# Fitting a nanobody to the endoribonuclease YbeY

The site on this YbeY, from an unclassified Chloroflexota bacterium, poses a mixed chemical problem. Its strands, helices and loops set greasy side chains among charged ones, so a binder must cover nonpolar surface without stranding polar groups away from water. Our binder is a nanobody of 113 residues. All structures and outcomes here come from computation, not experiment.

Target sequence: MRLGIQVDERFKGGVRESWLQWVVECALSQSAVDRDVEMGIFITDDETVRKLNRDYRGVDEPTDVLSFALTEERSDGESPPFVMPPDGLVRLGEVVVSYPRAAEQAQEKGHIIETEIALLVAHGTLHLLGYDHDRPERERQMRAIEERVLSRVEARGPETGSSDGV

Starting nanobody: QVQLQESGGGLVQPGGSLRLSCAASGTDVGITPMGWYRQAPGKERELVASIGVVFLTSYAESVEGRFTISRDNVKNTLYLQMNSLKPEDTAMYYCRDERSGSWGQGTQVTVSS

Predicted complex (target, then binder):
Amino acid sequence: MRLGIQVDERFKGGVRESWLQWVVECALSQSAVDRDVEMGIFITDDETVRKLNRDYRGVDEPTDVLSFALTEERSDGESPPFVMPPDGLVRLGEVVVSYPRAAEQAQEKGHIIETEIALLVAHGTLHLLGYDHDRPERERQMRAIEERVLSRVEARGPETGSSDGV
Amino acid sequence: QVQLQESGGGLVQPGGSLRLSCAASGTDVGITPMGWYRQAPGKERELVASIGVVFLTSYAESVEGRFTISRDNVKNTLYLQMNSLKPEDTAMYYCRDERSGSWGQGTQVTVSS
């Protein structure tokens, strides 16, 4: 797996890249993906997320997480032909998280921000893999995977988020 | 309708540089995942570089450190800056709108001594 990570400077003290990598690996291991993948995570503020939501999706509203798949199934049911990269990595796309929104949601839910970021990143990763809420089987699969990720995140705890994460 | 037009190819000596352009219409390069691909005679078309919606750029190992993908949102144009060119970079180069799957017509790059 190859993971590109960008964290706005003011949030770097609040999230570790090794934690984000562990979370993505956890989500992938709970899914049916059997290929090496490449994706990106961007941790930023509400203003940046709102701008991306407006510019890409036509919705001028803040949100906690956005997913930008490299290739999406079109509404007409046709996906563009895939061209396999020479390195064999399947490019999934990018997940964008609002750090301040994650912090608010963590407080509201009574868990630490690392747990909330893990849930948002896992949710975004599953969307890049094609799980969604408009197919009942896919929605059930997505929820089941998210629950397993949450269980592993809570069993791990914040003190073990270093390089030994799995 | 997405339309893509590559330009900037040509004949260059090893160690030289070229900048390829891909002028787009019917799509917004600034918010669309885009890629550069190449195809040498007798070979499969391969991904050379890609740029995501937000920040993620990716390169084939054979070109990493030598090639740079970028875009100009005002001109609605995708670029590939190609430095330290080698004979094995000789190919037809194509841009692709990864959302629609549309291809340009291609521009030839030939690197020979």
């Amino acid at each position: 797996m190859r993971l590109g990570i960008q964290v706005d400077e003011r949030f770097k003290g609040g999230v570790r890249e090794s934690w984000l990598q562990w979370v993505v690996e956890c989500a992938l291991s709970q899914s049916a993906v059997d290929r090496d993948v490449e994706m990106g995570i961007f941790i930023t503020d509400d203003e940046t997320v709102r701008k991306l939501n407006r510019d890409y999706r036509g919705v001028d509203e803040p949100t906690d997480v956005l997913s930008f798949a490299l290739t999406e199934e079109r509404s007409d049911g046709e996906s563009p032909p895939f061209v396999m990269p020479p390195d064999g990595l399947v490019r999934l796309g990018e997940v964008v998280v609002s750090y301040p929104r994650a912090a608010e949601q963590a407080q509201e839910k009574g868990h630490i921000i690392e747990t909330e970021i893990a849930l948002l990143v896992a949710h975004g990763t599953l969307h890049l893999l094609g799980y969604d809420h408009d197919r009942p089987e896919r929605e059930r699969q997505m929820r089941a995977i998210e629950e397993r990720v949450l269980s592993r995140v809570e069993a791990r705890g914040p003190e073990t988020g270093s390089s030994d994460g799995v | 309708q997405v339309q893509l037009q590559e330009s900037g190819g040509g004949l260059v000596q090893p160690g030289g540089s070229l900048r390829l352009s891909c002028a787009a219409s019917g799509t917004d390069v600034g918010i669309t995942p885009m890629g550069w691909y190449r195809q040498a005679p007798g070979k499969e078309r391969e991904l050379v570089a890609s740029i995501g919606v937000v920040f993620l750029t990716s390169y084939a190992e054979s070109v990493e450190g030598r090639f740079t993908i970028s875009r100009d949102n005002v001109k609605n144009t995708l670029y590939l800056q190609m430095n330290s060119l080698k004979p094995e970079d000789t190919a037809m180069y194509y841009c692709r709108d990864e959302r629609s799957g549309s291809w340009g017509q291609g521009t030839q790059v030939t690197v020979s001594s």

Numbering is sequential along each chain and follows no antibody scheme. At the start, binder residues V53 to L56 in CDR2 make backbone hydrogen bonds to target E94, while CDR1, CDR3 and the framework add surrounding contacts. Each mutant is built on, and compared with, the best so far, which we call the working design.

## 1. P33G

The P33G mutant's predicted affinity is higher than the starting design's. Proline in CDR1 rests against target L70, which glycine only grazes, but binder R99 gains a contact with target E72. A more flexible backbone may let neighboring loops settle. P33G enters the working design.

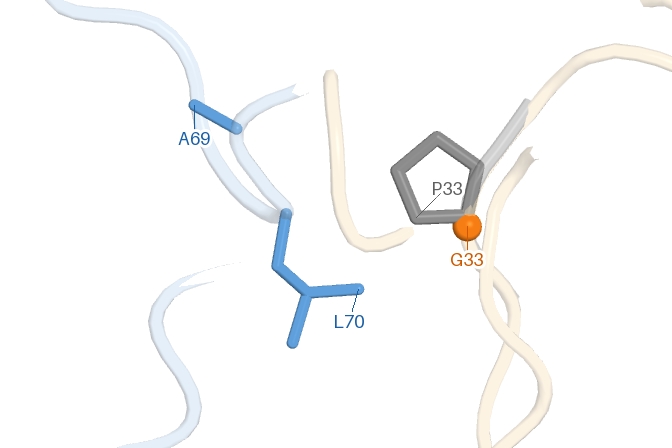
P33G beside target A69 and L70, with the old side chain gray, the new one orange and target residues blue. The close-ups each come from a single predicted structure, whose polar contacts are dashed; the discussion ignores those that don't recur across predictions.

## 2. F55I

If we introduce F55I, we see far looser predicted binding. The CDR2 phenylalanine lies across target G4, Q6, G40, I41, F42 and E94. Isoleucine keeps only Q6 and the backbone bond to E94, and CDR3 loses touch with target L70 and E72. Glycines leave open space on a strand, which a flat ring probably covers better than a branched chain. F55 stays.

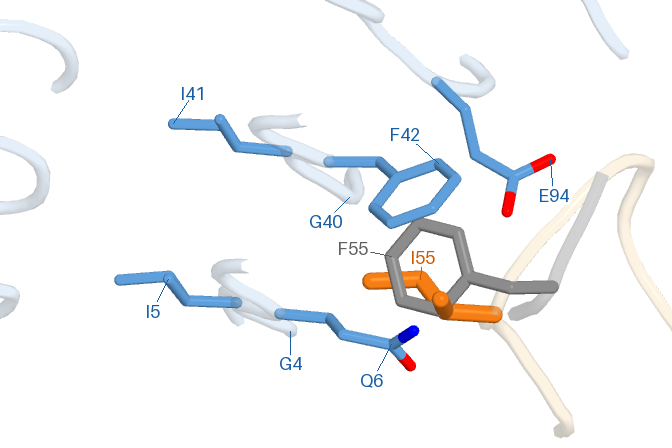
F55I with target G4, I5, Q6, G40, I41, F42 and E94.

## 3. D28T and I31N

The D28T, I31N form is modelled to grip the target about as tightly as the working design. In CDR1, position 28 has no stable target contact with either side chain, and asparagine at 31 leans on target Y56 as isoleucine does. That contact apparently tolerates a polar residue. Neither change is kept.

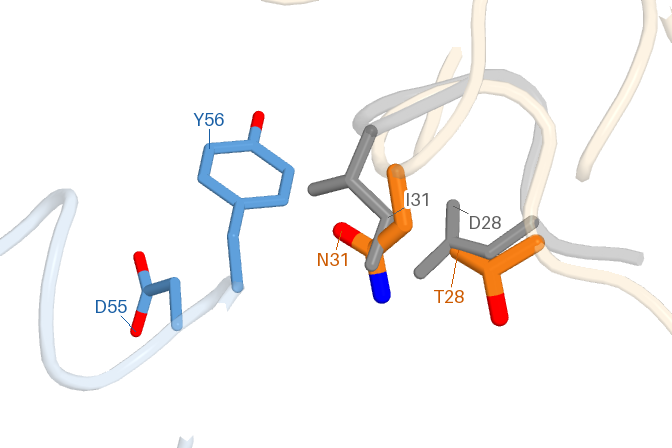
D28T and I31N, shown with target D55 and Y56.

## 4. V53Y

With V53Y introduced, predicted affinity falls. Valine in CDR2 touches target Y56 and F68. Tyrosine retains both and the backbone bond to E94, while reaching L70 and hydrogen bonding to the backbone of A69. These additions do not explain the decline, though the large ring may be awkward to accommodate. V53 stays.

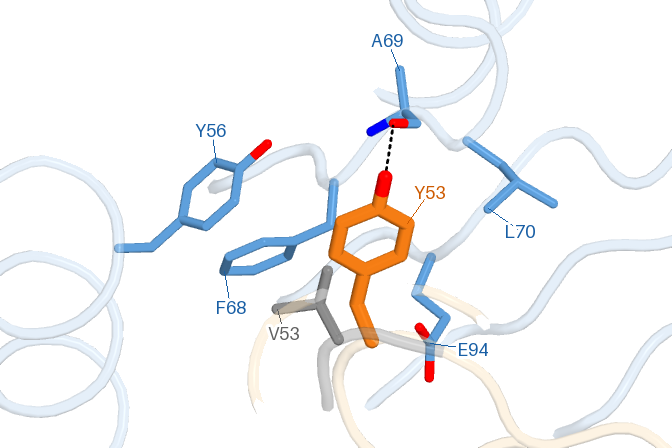
V53Y among target Y56, F68, A69, L70 and E94.

## 5. S58G

S58G is predicted to make the binder far less potent at binding. The CDR2 serine hydrogen bonds to target E38 and R91, whereas glycine hardly reaches either. CDR3 contacts with target L70 and E72 also disappear. A hydroxyl can both donate and accept hydrogen bonds, which plausibly suits this charged patch. We retain serine.

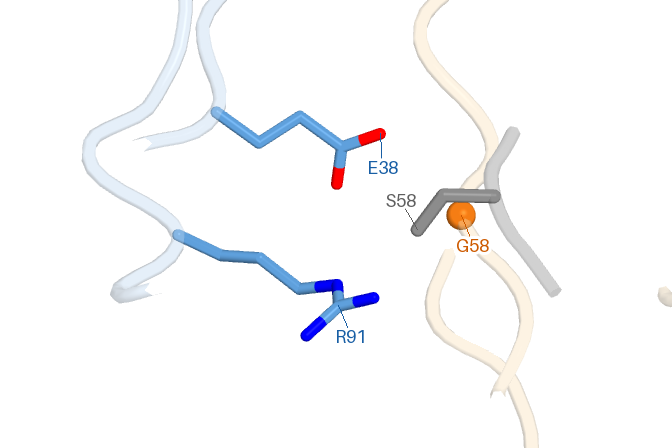
S58G beside target E38 and R91.

## 6. G52P

The G52P mutant's computed affinity is far lower than the working design's. Glycine in CDR2 just brushes target E94; proline meets target F42 instead, and the nanobody binds in a different pose. Its ring may distort the backbone leading into the residues that bond to E94. The change is discarded.

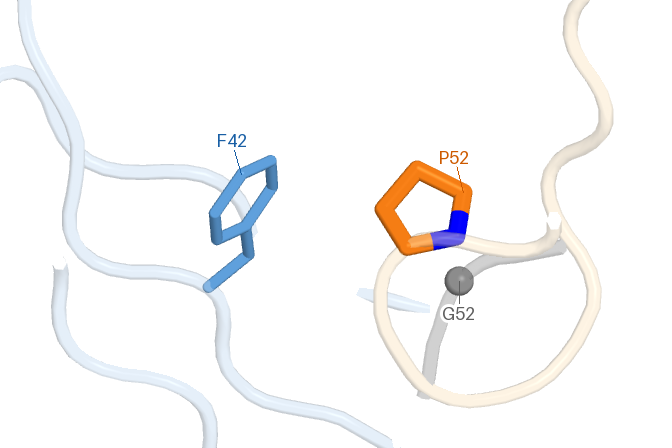
G52P near target F42, with the old binder laid onto the new pose.

## 7. V54I

If we introduce V54I, predicted binding holds about steady. Both side chains nestle among target F42, L52, F68 and E94, with the same backbone bond to E94. This largely hydrophobic pocket seems to accept an extra carbon without rewarding it. V54 stays.

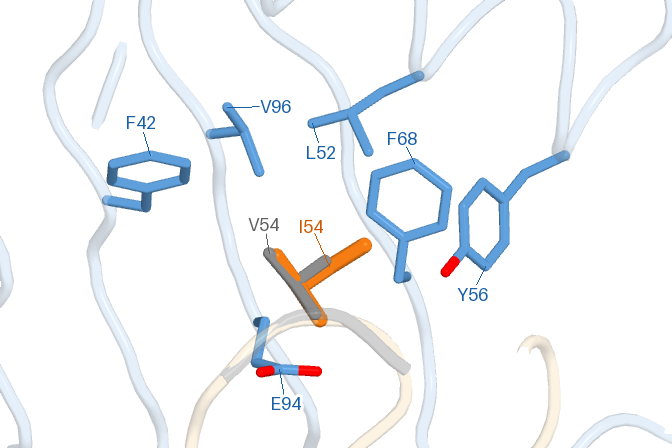
V54I with target F42, L52, Y56, F68, E94 and V96.

## 8. I31N and T57K

The I31N, T57K form is expected to grip the target more tightly. Asparagine again preserves the contact with target Y56, and neither threonine nor lysine at CDR2 position 57 has a lasting partner. Nearby, binder S58 now lies against target R91.

Since I31N was neutral alongside D28T, it is tempting to credit the lysine, perhaps through attraction to an acidic target. However, neither change is tested alone, and their own contacts do not explain the gain. Both join the working design.

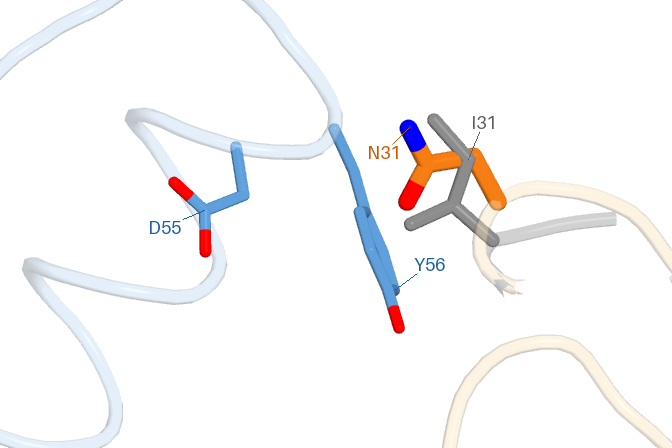
I31N beside target D55 and Y56.

## 9. V54F

With V54F introduced, computed affinity falls sharply. Phenylalanine keeps valine's neighbors, target F42, L52, F68, E94 and V96. The losses lie elsewhere: binder Y37, E46 and R96 let go of target V83, P86 and P81, respectively. A pocket that accommodates isoleucine may be too small for a ring, displacing the rest of the nanobody. Valine remains.

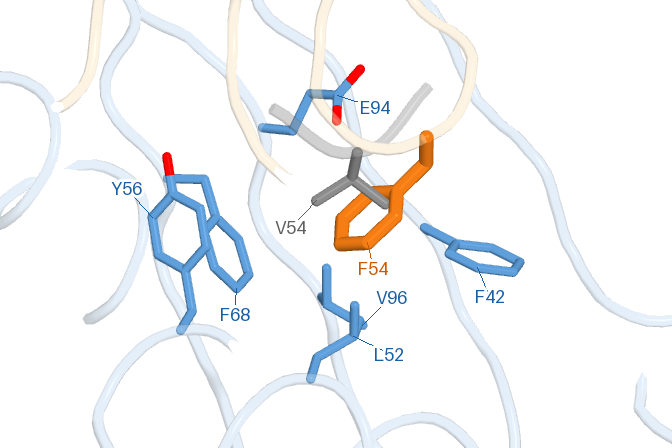
V54F with target F42, L52, Y56, F68, E94 and V96.

## 10. F55V and G101A

Together, F55V and G101A are predicted to make the binder far less potent at binding. Valine keeps target Q6, F42 and the backbone bond to E94, but gives up G4, G40 and I41. In CDR3, glycine skims target P80, while alanine meets V83. Binder Y37 loses V83, and S58 loses target R91. The missing ring is a likely cause given F55I, although alanine may contribute. Neither is kept.

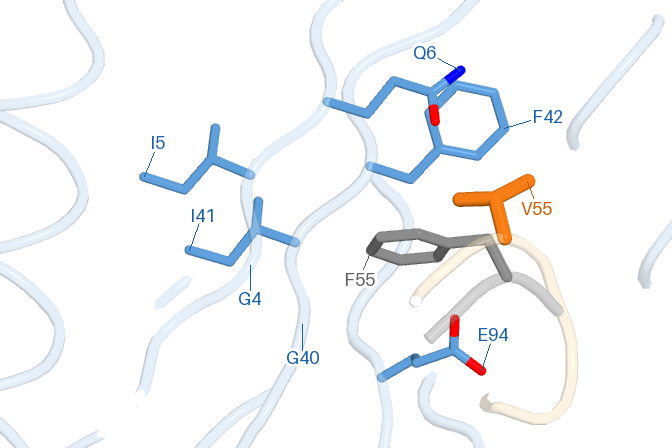
F55V with target G4, I5, Q6, G40, I41, F42 and E94.

## 11. R99N and G101W

The R99N, G101W mutant has lower predicted affinity than the working design. Arginine's contact with target E72 gives way to asparagine's faint touch on R74. Tryptophan spreads over target R74 and E78 through P81, far beyond glycine's reach, yet binder R96 and E98 lose target P81 and L70. The new surface may not repay these losses, but we cannot separate the changes. Both are dropped.

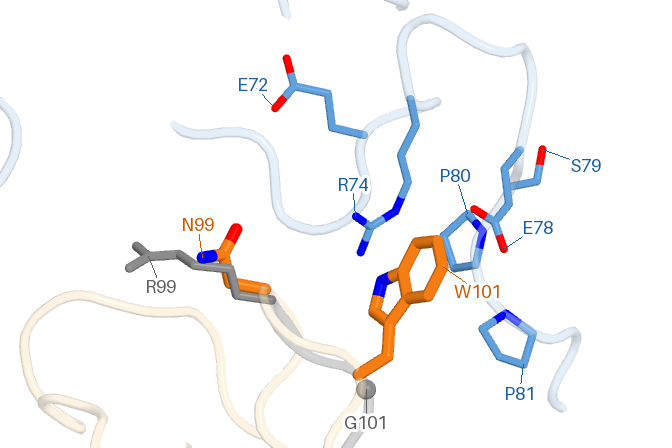
R99N and G101W with target E72, R74, E78, S79, P80 and P81.

## 12. F55Y and Y59L

If we introduce F55Y and Y59L, modelled binding becomes much looser. Tyrosine at 55 holds target Q6 and F42 and the E94 backbone bond, but loses G4, G40 and I41. Leucine at 59 forfeits light contacts with target R2, D87 and R91, and binder E46, S58 and R99 also lose contacts. The added hydroxyl may fit poorly where phenylalanine lies, though Y59L could share the blame. We keep neither.

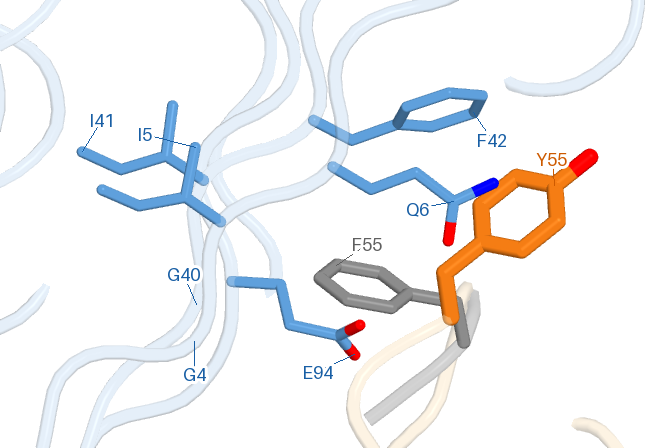
F55Y with target G4, I5, Q6, G40, I41, F42 and E94.

## 13. V53F

The V53F form is predicted to grip less tightly. Phenylalanine still touches target Y56 and F68 and bonds to E94, but valine's backbone hydrogen bond to Y56 is gone. Binder S58 loses its bond to target R91, and CDR3 releases L70 and E72. With tyrosine also unfavorable, ring bulk is a plausible common cause. V53 stays.

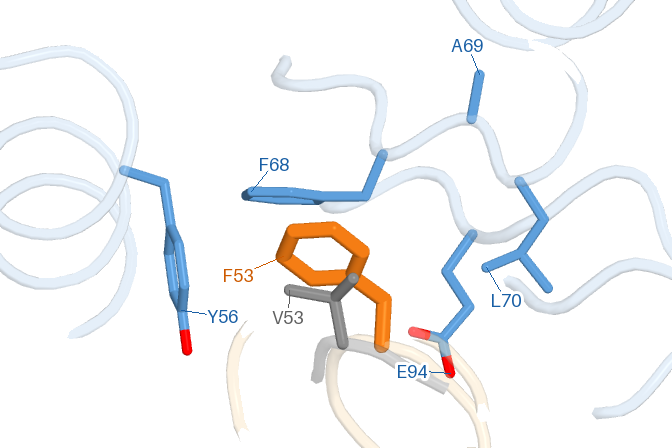
V53F among target Y56, F68, A69, L70 and E94.

## 14. G52S

With G52S introduced, predicted affinity drops steeply. Glycine sits lightly by target L70 and E94, whereas serine presses against E94 without a hydrogen bond. Binder F55 gains target I5, but V54 loses target V96. An unsatisfied hydroxyl in a cramped space could account for the penalty. Serine is not adopted.

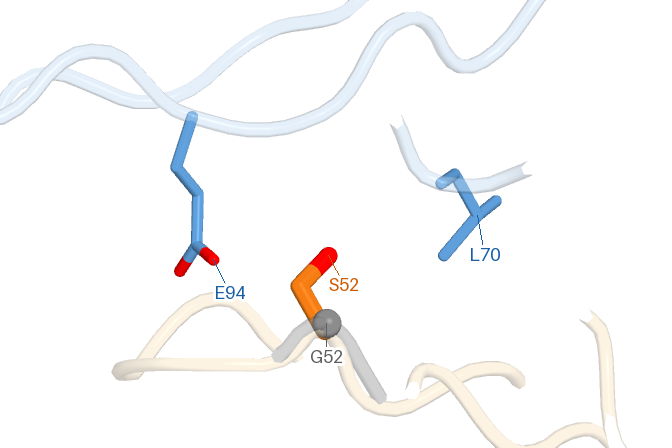
G52S beside target L70 and E94.

## 15. G52A, S58T, R96L and S100T

G52A, S58T, R96L and S100T together are expected to make the binder more potent at binding. Alanine fits against target E94, with neither serine's hydroxyl nor proline's ring. Threonine at 58 keeps the hydrogen bond to target E38 and trades R91 for contact with R2. In CDR3, leucine at 96 abandons arginine's bond to the target P81 backbone, and position 100 moves from grazing P80 to grazing E72 and V83.

The pose shifts. Binder Y37 leaves target V83 for P85 and P86, R45 replaces E46 against P86, and binder E98 loses L70. Laying an aromatic ring against prolines may help, but no single change can claim the gain. All four enter the working design.

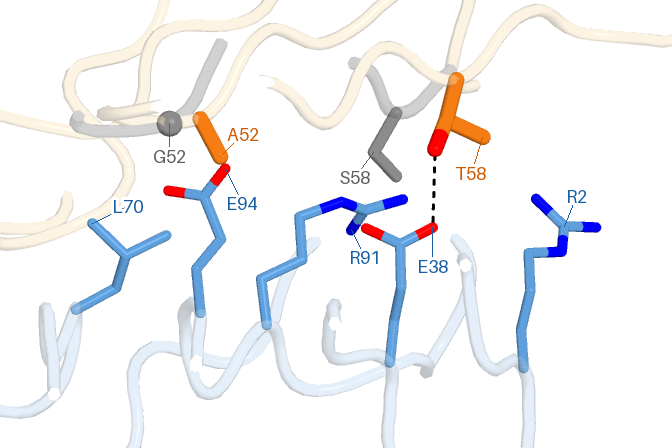
G52A and S58T with target R2, E38, L70, R91 and E94.

## 16. F55L, L56F, R99K and G101R

The mutant carrying F55L, L56F, R99K and G101R has far lower computed affinity than the working design. Leucine at 55 surrenders target G4, G40 and I41. Phenylalanine at 56, where leucine touched G4, E38 and E94, now covers much of that vacated surface but leaves E38.

Lysine at 99 loses arginine's bond to the target A69 backbone and its contacts with L70 and E72. Arginine at 101, replacing a glycine that skims V83, bonds to target S79 but brings positive charge near R74. The pose shifts and framework contacts with target P85 to D87 are lost. Several causes are plausible, and none of the changes is kept.

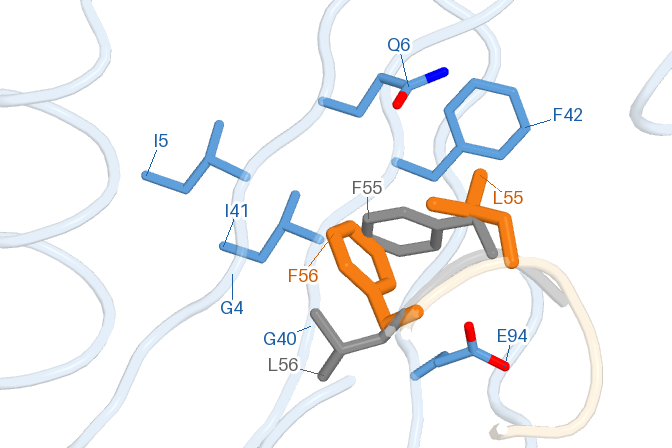
F55L and L56F with target G4, I5, Q6, G40, I41, F42 and E94.

## What this target asks of a binder

The best design is mutant 15, which carries I31N, P33G, G52A, T57K, S58T, R96L and S100T. It is predicted to bind far better than the start, with a confidently modelled interface.

Final sequence: QVQLQESGGGLVQPGGSLRLSCAASGTDVGNTGMGWYRQAPGKERELVASIAVVFLKTYAESVEGRFTISRDNVKNTLYLQMNSLKPEDTAMYYCLDERTGSWGQGTQVTVSS

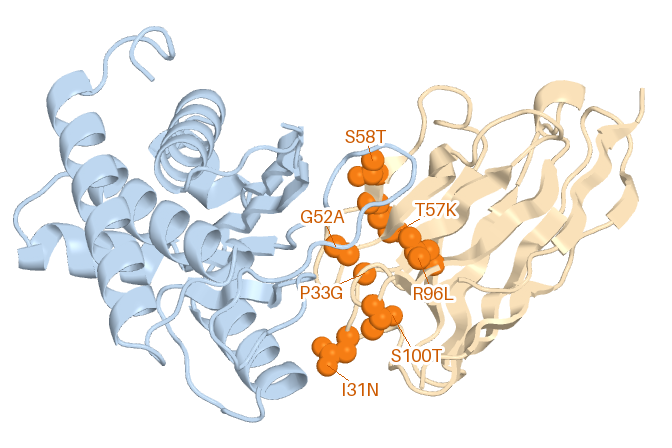
The final complex, with target pale blue, binder pale orange and side chains that differ from the start as orange spheres.

The predictions favor a CDR2 core whose backbone, from 53 to 56, bonds to target E94. They prefer compact valine at 53, valine or isoleucine in the hydrophobic pocket at 54, and phenylalanine at 55 over target G4 and G40. Every mutant replacing that phenylalanine fares far worse, although only F55I isolates the effect. Leucine at 56 completes the core.

Around it, the predictions favor glycine or, with its accompanying changes, alanine at 52, a small hydroxyl-bearing residue at 58 for target E38, and glycine over proline at 33. The best model also places binder N31 on target Y56, R99 by target A69 to E72, and framework Y37, R45, L47 and W103 along target P85 to D87.

They disfavor rings at 53 and 54, proline or serine at 52, and glycine at 58. Large residues at 101 appear only in unfavorable combinations, so they merit caution. On this surface, a side chain that touches more of the target does not necessarily improve predicted binding.